# Designing a minibinder for a FeoA-like protein

The target's only cysteine sat in a strand at the binding site, in a neighborhood of greasy side chains and a few charged ones. It belonged to a ferrous iron transporter FeoA-like domain-containing protein from a Planctomycetota bacterium.

Target sequence: MSPSEPSLATLALNHRGIVREVVGNGAAADRLRELGLTRGTSVELLRQAPFGGPMIFSLRGYQLCLRPTEAAKVLVGLSTSPQ

The starting minibinder, 94 residues long: MEKYIKKFMNDPELRKRWLDRAKKVLKEKGYDTSEVKDENLAYAPPEGVSEEDIEGEPPKVDVEEDPNGLWVYLYGKGSPEPLVVLVVPKKKLQ

Predicted starting complex, target first:
Amino acid sequence: MSPSEPSLATLALNHRGIVREVVGNGAAADRLRELGLTRGTSVELLRQAPFGGPMIFSLRGYQLCLRPTEAAKVLVGLSTSPQ
Amino acid sequence: MEKYIKKFMNDPELRKRWLDRAKKVLKEKGYDTSEVKDENLAYAPPEGVSEEDIEGEPPKVDVEEDPNGLWVYLYGKGSPEPLVVLVVPKKKLQ
């Protein structure tokens, strides 16, 4: 696993990524998938709190708040932006 | 989808109760609540959320300010982490 691969934690504000996979096979990873972070899902970063604070994403008609450590587990292929 | 998120999304009265609690705390602190809207709720996924954490009583509310807005964290009963977060844009304060 390359640590340099794009993830939700590396999205720029107002940019969009398409979920490729969630890293890991434990309960934490399963929970992220149950939150709608599944392959092919389009996710946009709407807000980022400073100093490593939480990130707010838009997906599937709702908003999801993740910490950067959680967001880093969600690998993405980047979409062209801005829309 | 996580069952607590489905519960919030399928129950407008639940969302209103939590939103109203956030508005109450913001007003007590002197903040303008005109931009606090249902559509701005974001769901935070803590470990181990029960339905009782959501339906039993008004959430605990913490507010943090950054240069671009107010971060409002809403905690369910017994949860050490927020279940719902909303960001209120900065505007003139009352």

All structures and binding changes here came from computational modelling, and none was measured.

That cysteine, Cys65, and the target's Gln63 formed backbone hydrogen bonds with Tyr43 in a binder loop. The binder's strands rested against the target around Pro54 and Ile56, while its N-terminal end reached the target's Leu35 and Tyr62. Each trial mutated the binder, starting from the best design so far.

## Trial 1: P45N

Pro45, in the binder's loop, lay against the target's Leu35 and Leu66, its backbone hydrogen-bonded to Arg31. The predicted grip of the P45N variant tightened, and the mutation was kept. Asn45 stayed against target Leu35 and hydrogen-bonded to both Arg31 and Glu70. Its amide can donate hydrogen bonds as well as accept them, which probably suited these oppositely charged neighbors.

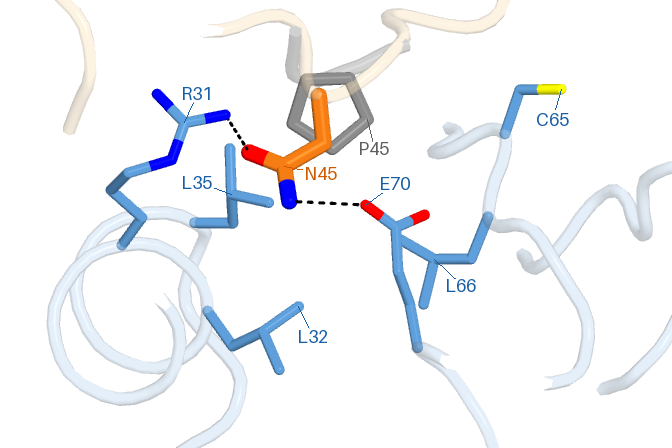
P45N near target Arg31, Leu35 and Glu70, with the old side chain gray, the new one orange and target residues blue. Here and below, any dashes link polar atoms that lie close in one sampled model; a bond that most other predictions lack is treated as absent in the text.

## Trial 2: E2S

Glu2, at the binder's N-terminal end, only grazed the target's Glu34. E2S appeared to have essentially no effect on predicted binding and was not kept. Serine grazed the same residue, suggesting that neither side chain contributed much here.

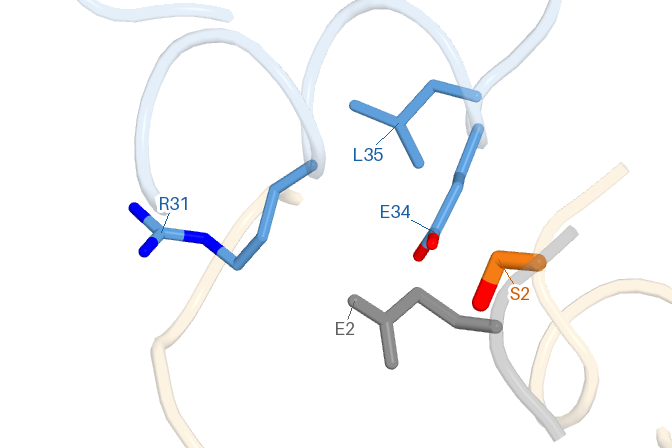
E2S beside target Arg31, Glu34 and Leu35.

## Trial 3: M1H, N45Y, E47Q and V87L

Binder Met1 brushed target Glu34, Asn45 bridged target Arg31 and Glu70, Glu47 leaned on that arginine, and Val87 touched target Arg47 and Ile56. With these mutations in place, the binder was predicted to fall far short of the best design so far. Tyr45 retained hydrogen bonds to both partners and also reached target Leu32 and Leu66, while the other three kept their contacts. Nothing there explained the drop.

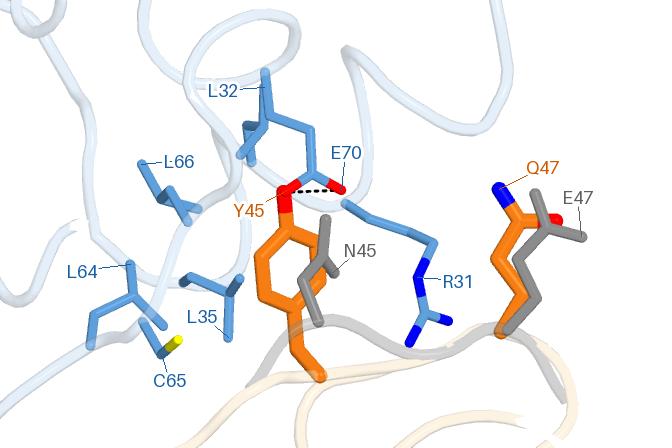
N45Y and E47Q with target Arg31, Leu32, Leu35, Leu66 and Glu70.

## Trial 4: W18Y, Y31L, N45T and V87R

The binder's Trp18 and Tyr31 had no lasting target contacts, unlike the bridging Asn45 and the third strand's Val87. This variant's modelled grip loosened sharply. Thr45 still hydrogen-bonded to target Glu70, but Arg87 left target Ile56 and sat close to Arg47. Repulsion between the two arginines may have contributed.

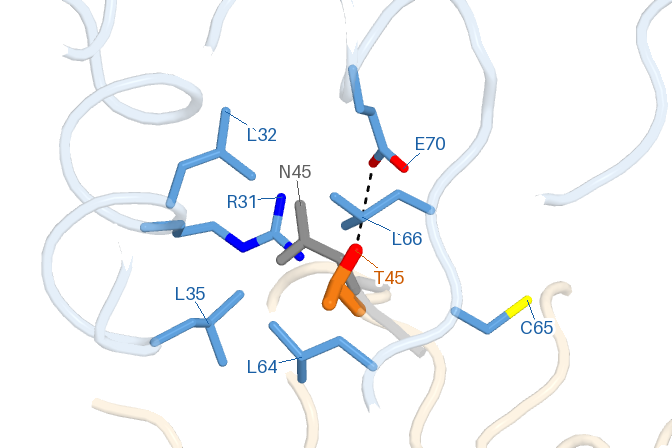
N45T among target Arg31, Leu35 and Glu70.

## Trial 5: L41E, A42G, N45E and D66E

Binder Leu41 skimmed target Gln63, Ala42 nestled against target Ile56 and Gln63, Asn45 held its bridge, and Asp66 touched target Pro50. The mutations appeared to impair predicted binding severely. No reliable bound arrangement emerged, leaving no contacts to interpret. Added negative charge and a more flexible loop were both possible causes.

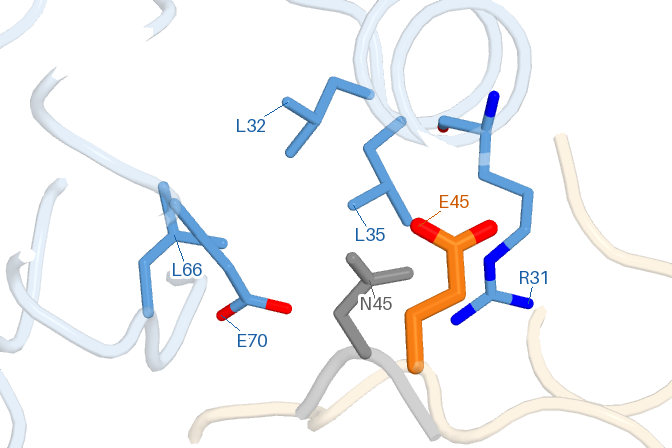
N45E overlaid on the earlier design's pose, near target Arg31, Leu35 and Glu70.

## Trial 6: E39F, A42L, A44W and W71L

In the binder's loop, Glu39 made a backbone hydrogen bond to target Gln63, Ala42 touched that glutamine, and Ala44 grazed target Cys65. Trp71, on the second strand, covered the target's Arg47, Gln48, Ala49, Pro54 and Ile56. With all four mutations, the binder was predicted to badly underperform the best design so far. Its placement was uncertain, but the bulkier loop and the loss of tryptophan's broad ring could each have hurt.

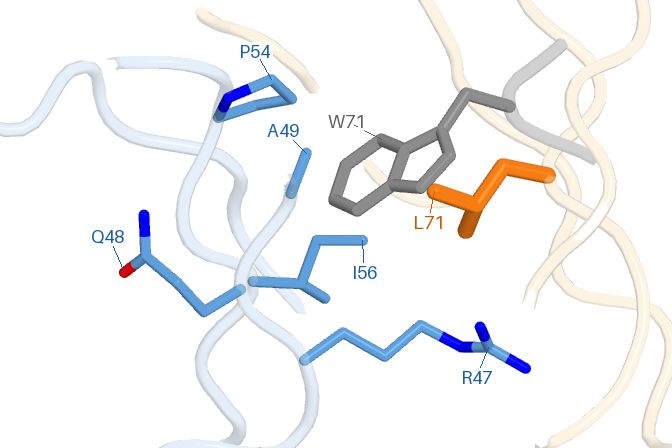
W71L with target Arg47, Gln48, Ala49, Pro54 and Ile56.

## Trial 7: A42Q, Y43D, E81M and V85A

Ala42 and Tyr43 lay along the target's cysteine-bearing strand, binder Glu81 formed a salt bridge with target Arg67, and Val85 touched target Cys65. The variant's computed grip loosened greatly, and it could not be placed with confidence. Methionine cannot form a salt bridge and alanine offers less packing surface than valine, though neither effect was isolated.

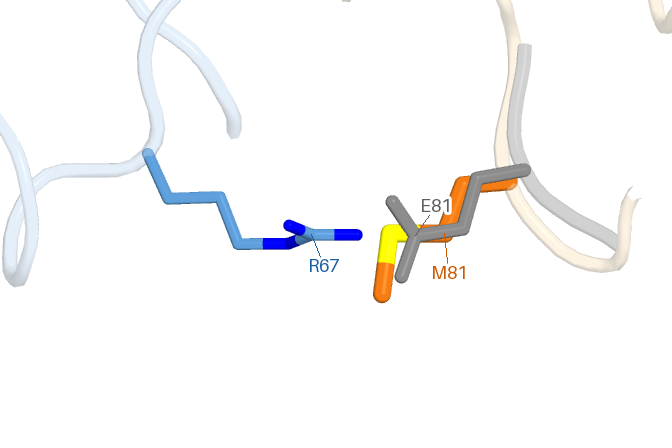
E81M overlaid on the earlier design's pose, beside target Arg67.

## Trial 8: A42I

The methyl group of binder Ala42 sat against the target's Ile56 and Gln63. A42I alone appeared to impair predicted binding heavily. Isoleucine additionally reached target Leu64 and Cys65, but other links broke: Tyr43's backbone bond to target Gln63, Asn45's hydrogen bond to target Glu70, and Glu81's salt bridge to target Arg67. Glu81 ended up near the like-charged Glu70. The branched side chain probably wedged the loop out of position, so that more local contact came at the expense of the wider fit.

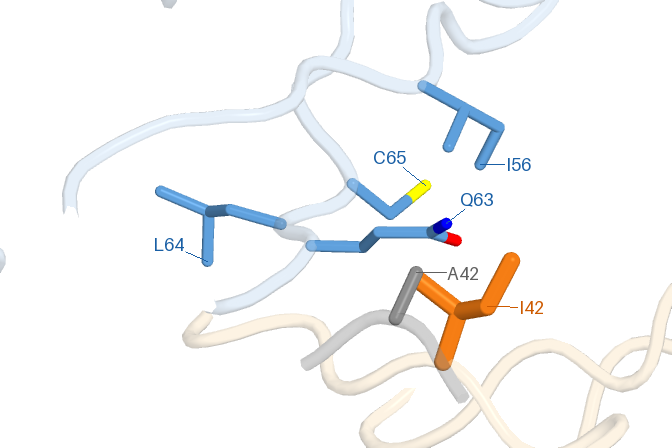
A42I with target Ile56, Gln63, Leu64 and Cys65.

## Trial 9: E2V, Y43D, N45L and V87I

These mutations covered the binder's lightly engaged Glu2, its backbone-paired Tyr43, its bridging Asn45, and Val87 beside target Arg47 and Ile56. With them in place, the binder was predicted to trail the best design so far by a wide margin. The model gave no trustworthy pose. Leucine's inability to form side-chain hydrogen bonds was one possible factor.

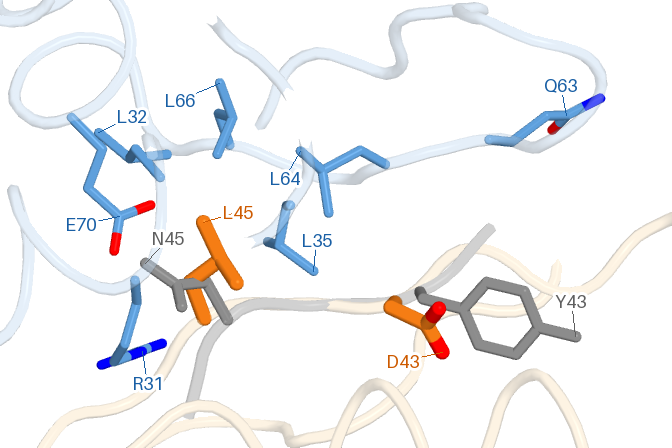
N45L and Y43D near target Arg31, Leu35, Gln63 and Glu70.

## Trial 10: A44V, N45E, V85D and V87Y

Binder Ala44 grazed target Cys65 and Val85 rested on it, while Asn45 and Val87 had the same partners as before. The predicted grip of this variant loosened markedly. Val44 and Asp85 both touched the cysteine. Glu45 formed a salt bridge with target Arg31 but lost Glu70, and Tyr87 kept target Arg47 but lost Ile56. Acidic side chains may have been poorly suited to spots beside a glutamate and a largely nonpolar cysteine.

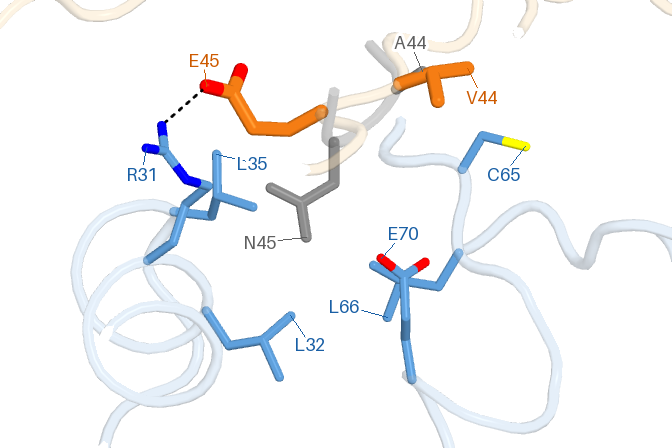
N45E and A44V with target Arg31, Leu35, Cys65 and Glu70.

## Trial 11: E39R, N40K, A44M and G69N

The best design so far still carried only P45N. Its Glu39 made a backbone bond to target Gln63, Asn40 brushed that glutamine, Ala44 grazed target Cys65, and Gly69 had no lasting contact. Together the mutations appeared to improve predicted binding, and all were kept.

Met44 now rested on the cysteine. Arg39 and Lys40 only skimmed the glutamine, Asn69 stayed unengaged, and Val87 lost touch with target Ile56. Methionine plausibly filled space that alanine could not reach, although it was not tested alone.

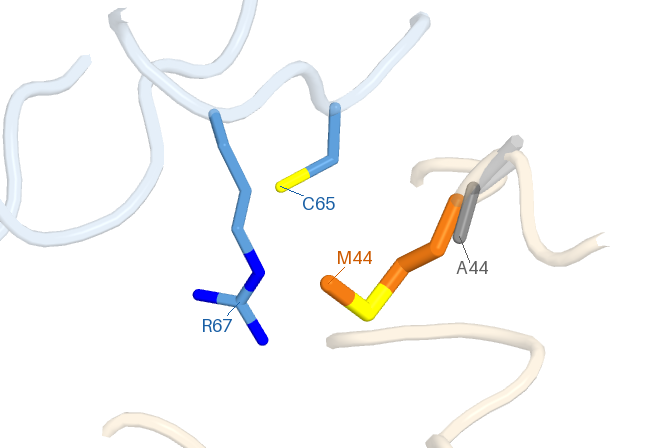
A44M beside target Cys65 and Arg67.

## Trial 12: E2K, L41I, A42S and Y43L

In the updated binder, Glu2 formed a salt bridge with target Arg31. Leu41 and Ala42 remained by target Gln63, and the backbone-paired Tyr43 also touched target Tyr62. With these mutations in place, the binder was predicted to underperform the best design so far.

Ile41 changed little, Ser42 gained a hydrogen bond to the glutamine, and Leu43 kept the backbone pairing but lost the tyrosine contact. Lys2 made a backbone bond to target Glu34 as Met1 lost one, and it brought positive charge near target Arg31. That repulsion, along with the arginine's lost bonds to the backbone of binder Asn45 and Pro46, may have outweighed the gains.

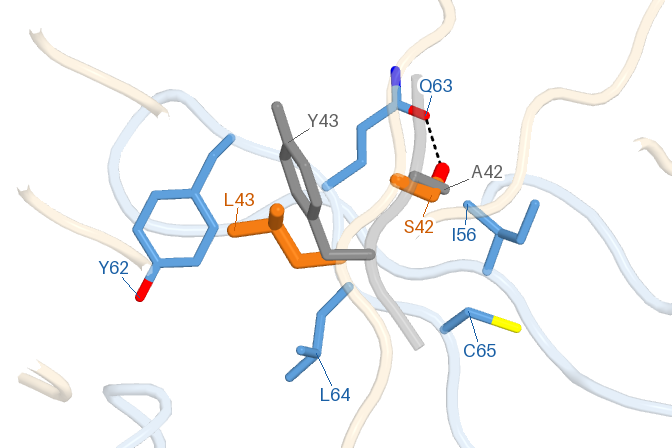
Y43L and A42S with target Ile56, Tyr62, Gln63 and Cys65.

## Trial 13: E2S, R17K, M44F and P46V

Binder Glu2 and the backbone of Pro46 both engaged target Arg31, Met44 lay on target Cys65, and the second helix's Arg17 had no lasting contact. The variant's modelled grip tightened, and it became the best design so far.

Phe44 covered target Pro54 as well as Cys65. Ser2 just brushed target Leu35, Lys17 and Val46 had no consistent partners, and Asn45 lost its backbone bond to target Arg31. Aromatic rings often stack well on proline, which may have offset the lost polar contacts, though the gain belonged to the set as a whole.

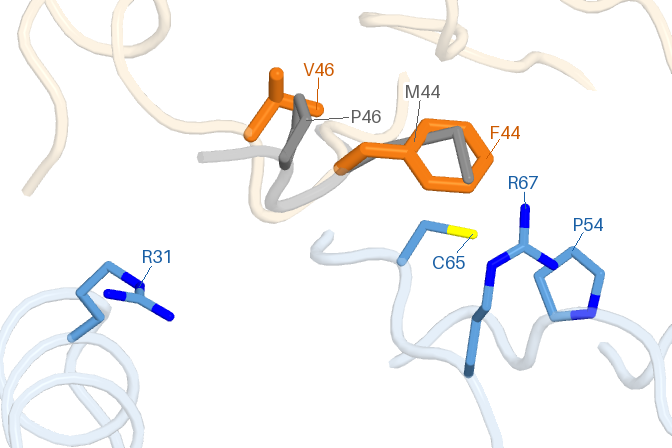
M44F and P46V with target Arg31, Pro54, Cys65 and Arg67.

## Trial 14: W18Y, K24E, F44A and N45P

Trp18 and Lys24, in the binder's second helix, had no regular target partners. Phe44 covered target Pro54 and Cys65, and Asn45 hydrogen-bonded to target Glu70. The mutations appeared to impair predicted binding greatly.

Ala44 scarcely reached the cysteine, and Pro45 lay against target Arg31, Leu35 and Leu66 without bonding to Glu70. Binder Ile5 and Trp71 gained some packing, but Arg39 lost its backbone bond to target Gln63. Returning positions 44 and 45 to their starting residues was the likeliest cause.

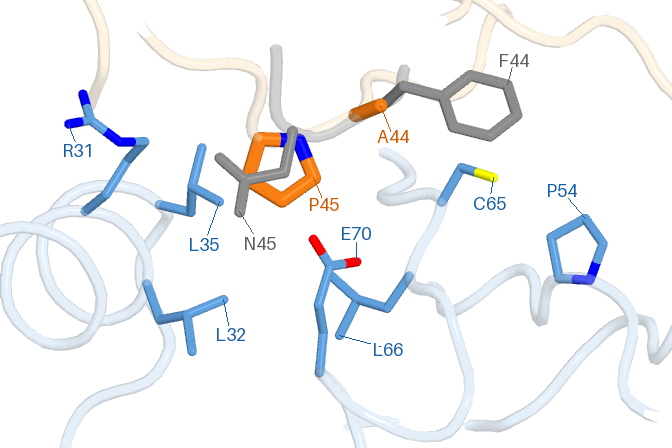
N45P and F44A near target Leu35, Pro54, Cys65 and Glu70.

## Trial 15: W71E

Binder Trp71 spread across the target's Arg47, Gln48, Ala49 and Ile56. With W71E in place, the binder was predicted to fall well below the best design so far. Glu71 and binder Asp66 both formed salt bridges with target Arg47, but the ring's packing vanished and binder Tyr73 lost target Pro54. Charge pairs apparently could not replace that broad contact surface.

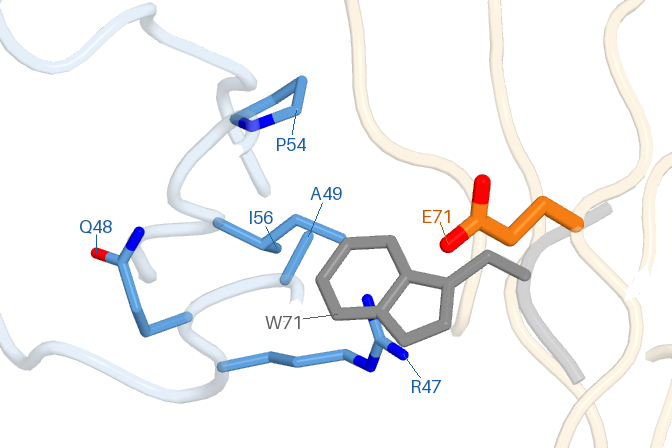
W71E with target Arg47, Gln48, Ala49 and Ile56.

## Trial 16: K40I, L41I, Y43V and E47N

Binder Lys40 and Leu41 skimmed target Gln63, Tyr43 paired with the target's backbone, and Glu47 formed a salt bridge with target Arg31. This variant's predicted grip loosened substantially. Both isoleucines made only glancing contact, while Val43 kept the pairing and touched target Tyr62 and Leu64. Asn47 still leaned on the arginine but lacked the charge for a salt bridge, a plausible part of the loss.

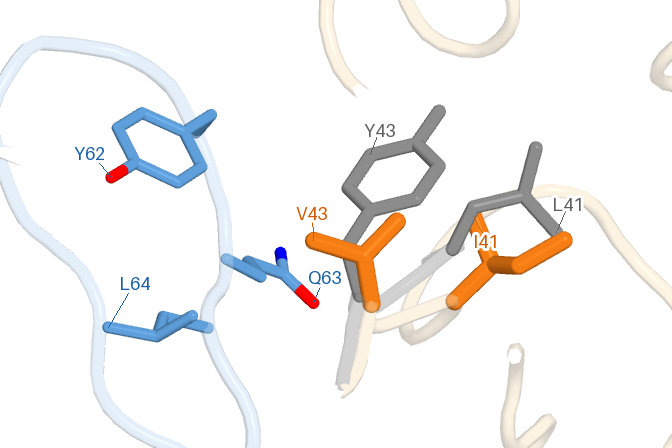
Y43V and L41I beside target Tyr62, Gln63 and Leu64.

## Trial 17: L41Q

Leu41, in the binder's loop, made only faint contact with target Gln63. L41Q appeared to impair predicted binding severely. Gln41 hydrogen-bonded to that glutamine, and the binder shifted. Its Lys40 and Ala42 formed backbone bonds with target Gln63 and Cys65, respectively, while Ala42 left its seat on target Ile56 and Gln63 and Arg39 lost its backbone bond. The polar side chain seemed to draw the loop into a poorer alignment.

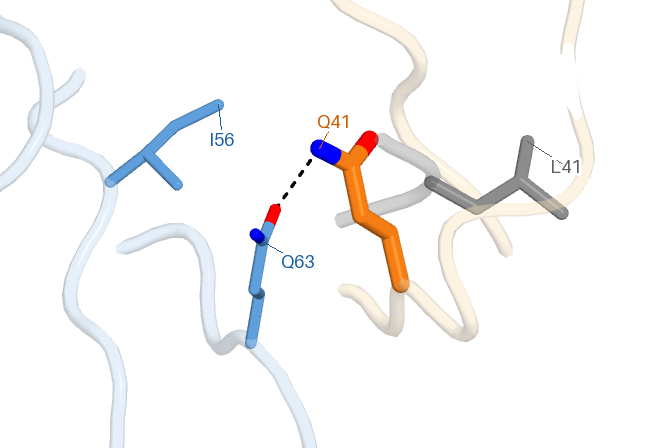
L41Q with target Ile56 and Gln63.

## Trial 18: S2K, N45Y, W71E and Y73I

Binder Ser2 brushed target Leu35, Asn45 engaged target Leu35 and Glu70, Trp71 covered the patch around target Ala49, and Tyr73 rested on target Pro54. With these mutations, the binder was predicted to lag far behind the best design so far. No dependable pose emerged, but W71E had been damaging alone and probably contributed again.

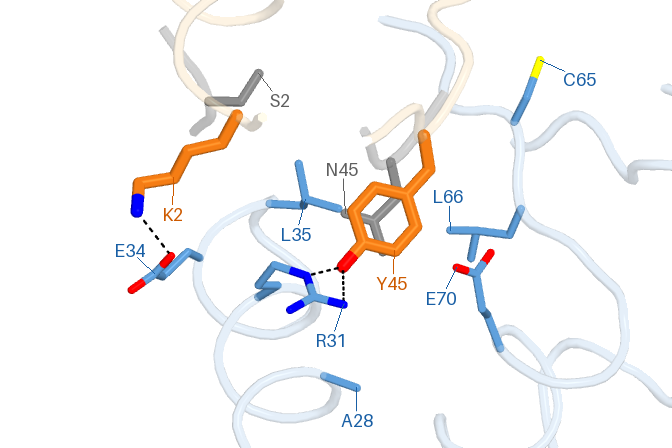
N45Y and S2K near target Arg31, Glu34, Leu35 and Glu70.

## The design and what the predictions favored

The best design overall came from trial 13 and was predicted to bind far better than the start, with a confidently modelled interface. It carried E2S, R17K, E39R, N40K, A44F, P45N, P46V and G69N.

Final sequence: MSKYIKKFMNDPELRKKWLDRAKKVLKEKGYDTSEVKDRKLAYFNVEGVSEEDIEGEPPKVDVEEDPNNLWVYLYGKGSPEPLVVLVVPKKKLQ

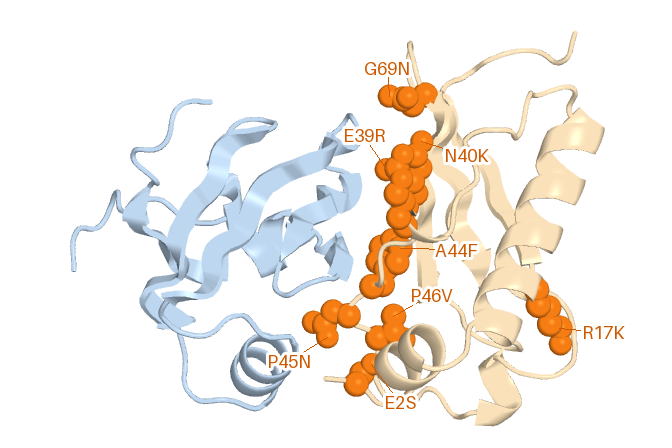
The whole final complex, with the target pale blue, the binder pale orange and side chains that differ from the start as orange spheres.

The predictions favored a binder loop paired through position 43's backbone with the target's Gln63 and Cys65. Around that pairing, they preferred a small alanine at 42 and an asparagine at 45, touching target Leu35 and hydrogen-bonding to Glu70. That bond was no guarantee, since variants with tyrosine or threonine at 45 kept it and still fared poorly. Methionine and then phenylalanine at 44 accompanied gains, suggesting a sizable nonpolar group over the cysteine, though always alongside other mutations. A set containing tryptophan there did badly.

On the binder's strands, the clearest preference was for tryptophan's broad ring at 71. Binder Tyr73, Val85 and Val87 completed that packing, and Glu47 in the loop paired with target Arg31, but none of these was tested alone.

The predictions argued against branched bulk at 42, a polar glutamine at 41, and trading the ring at 71 for a charge. More tentatively, they disfavored positive side chains beside the target's Arg31 or Arg47. In the single-mutation trials, new contacts did not pay when they displaced the loop or stripped away existing packing.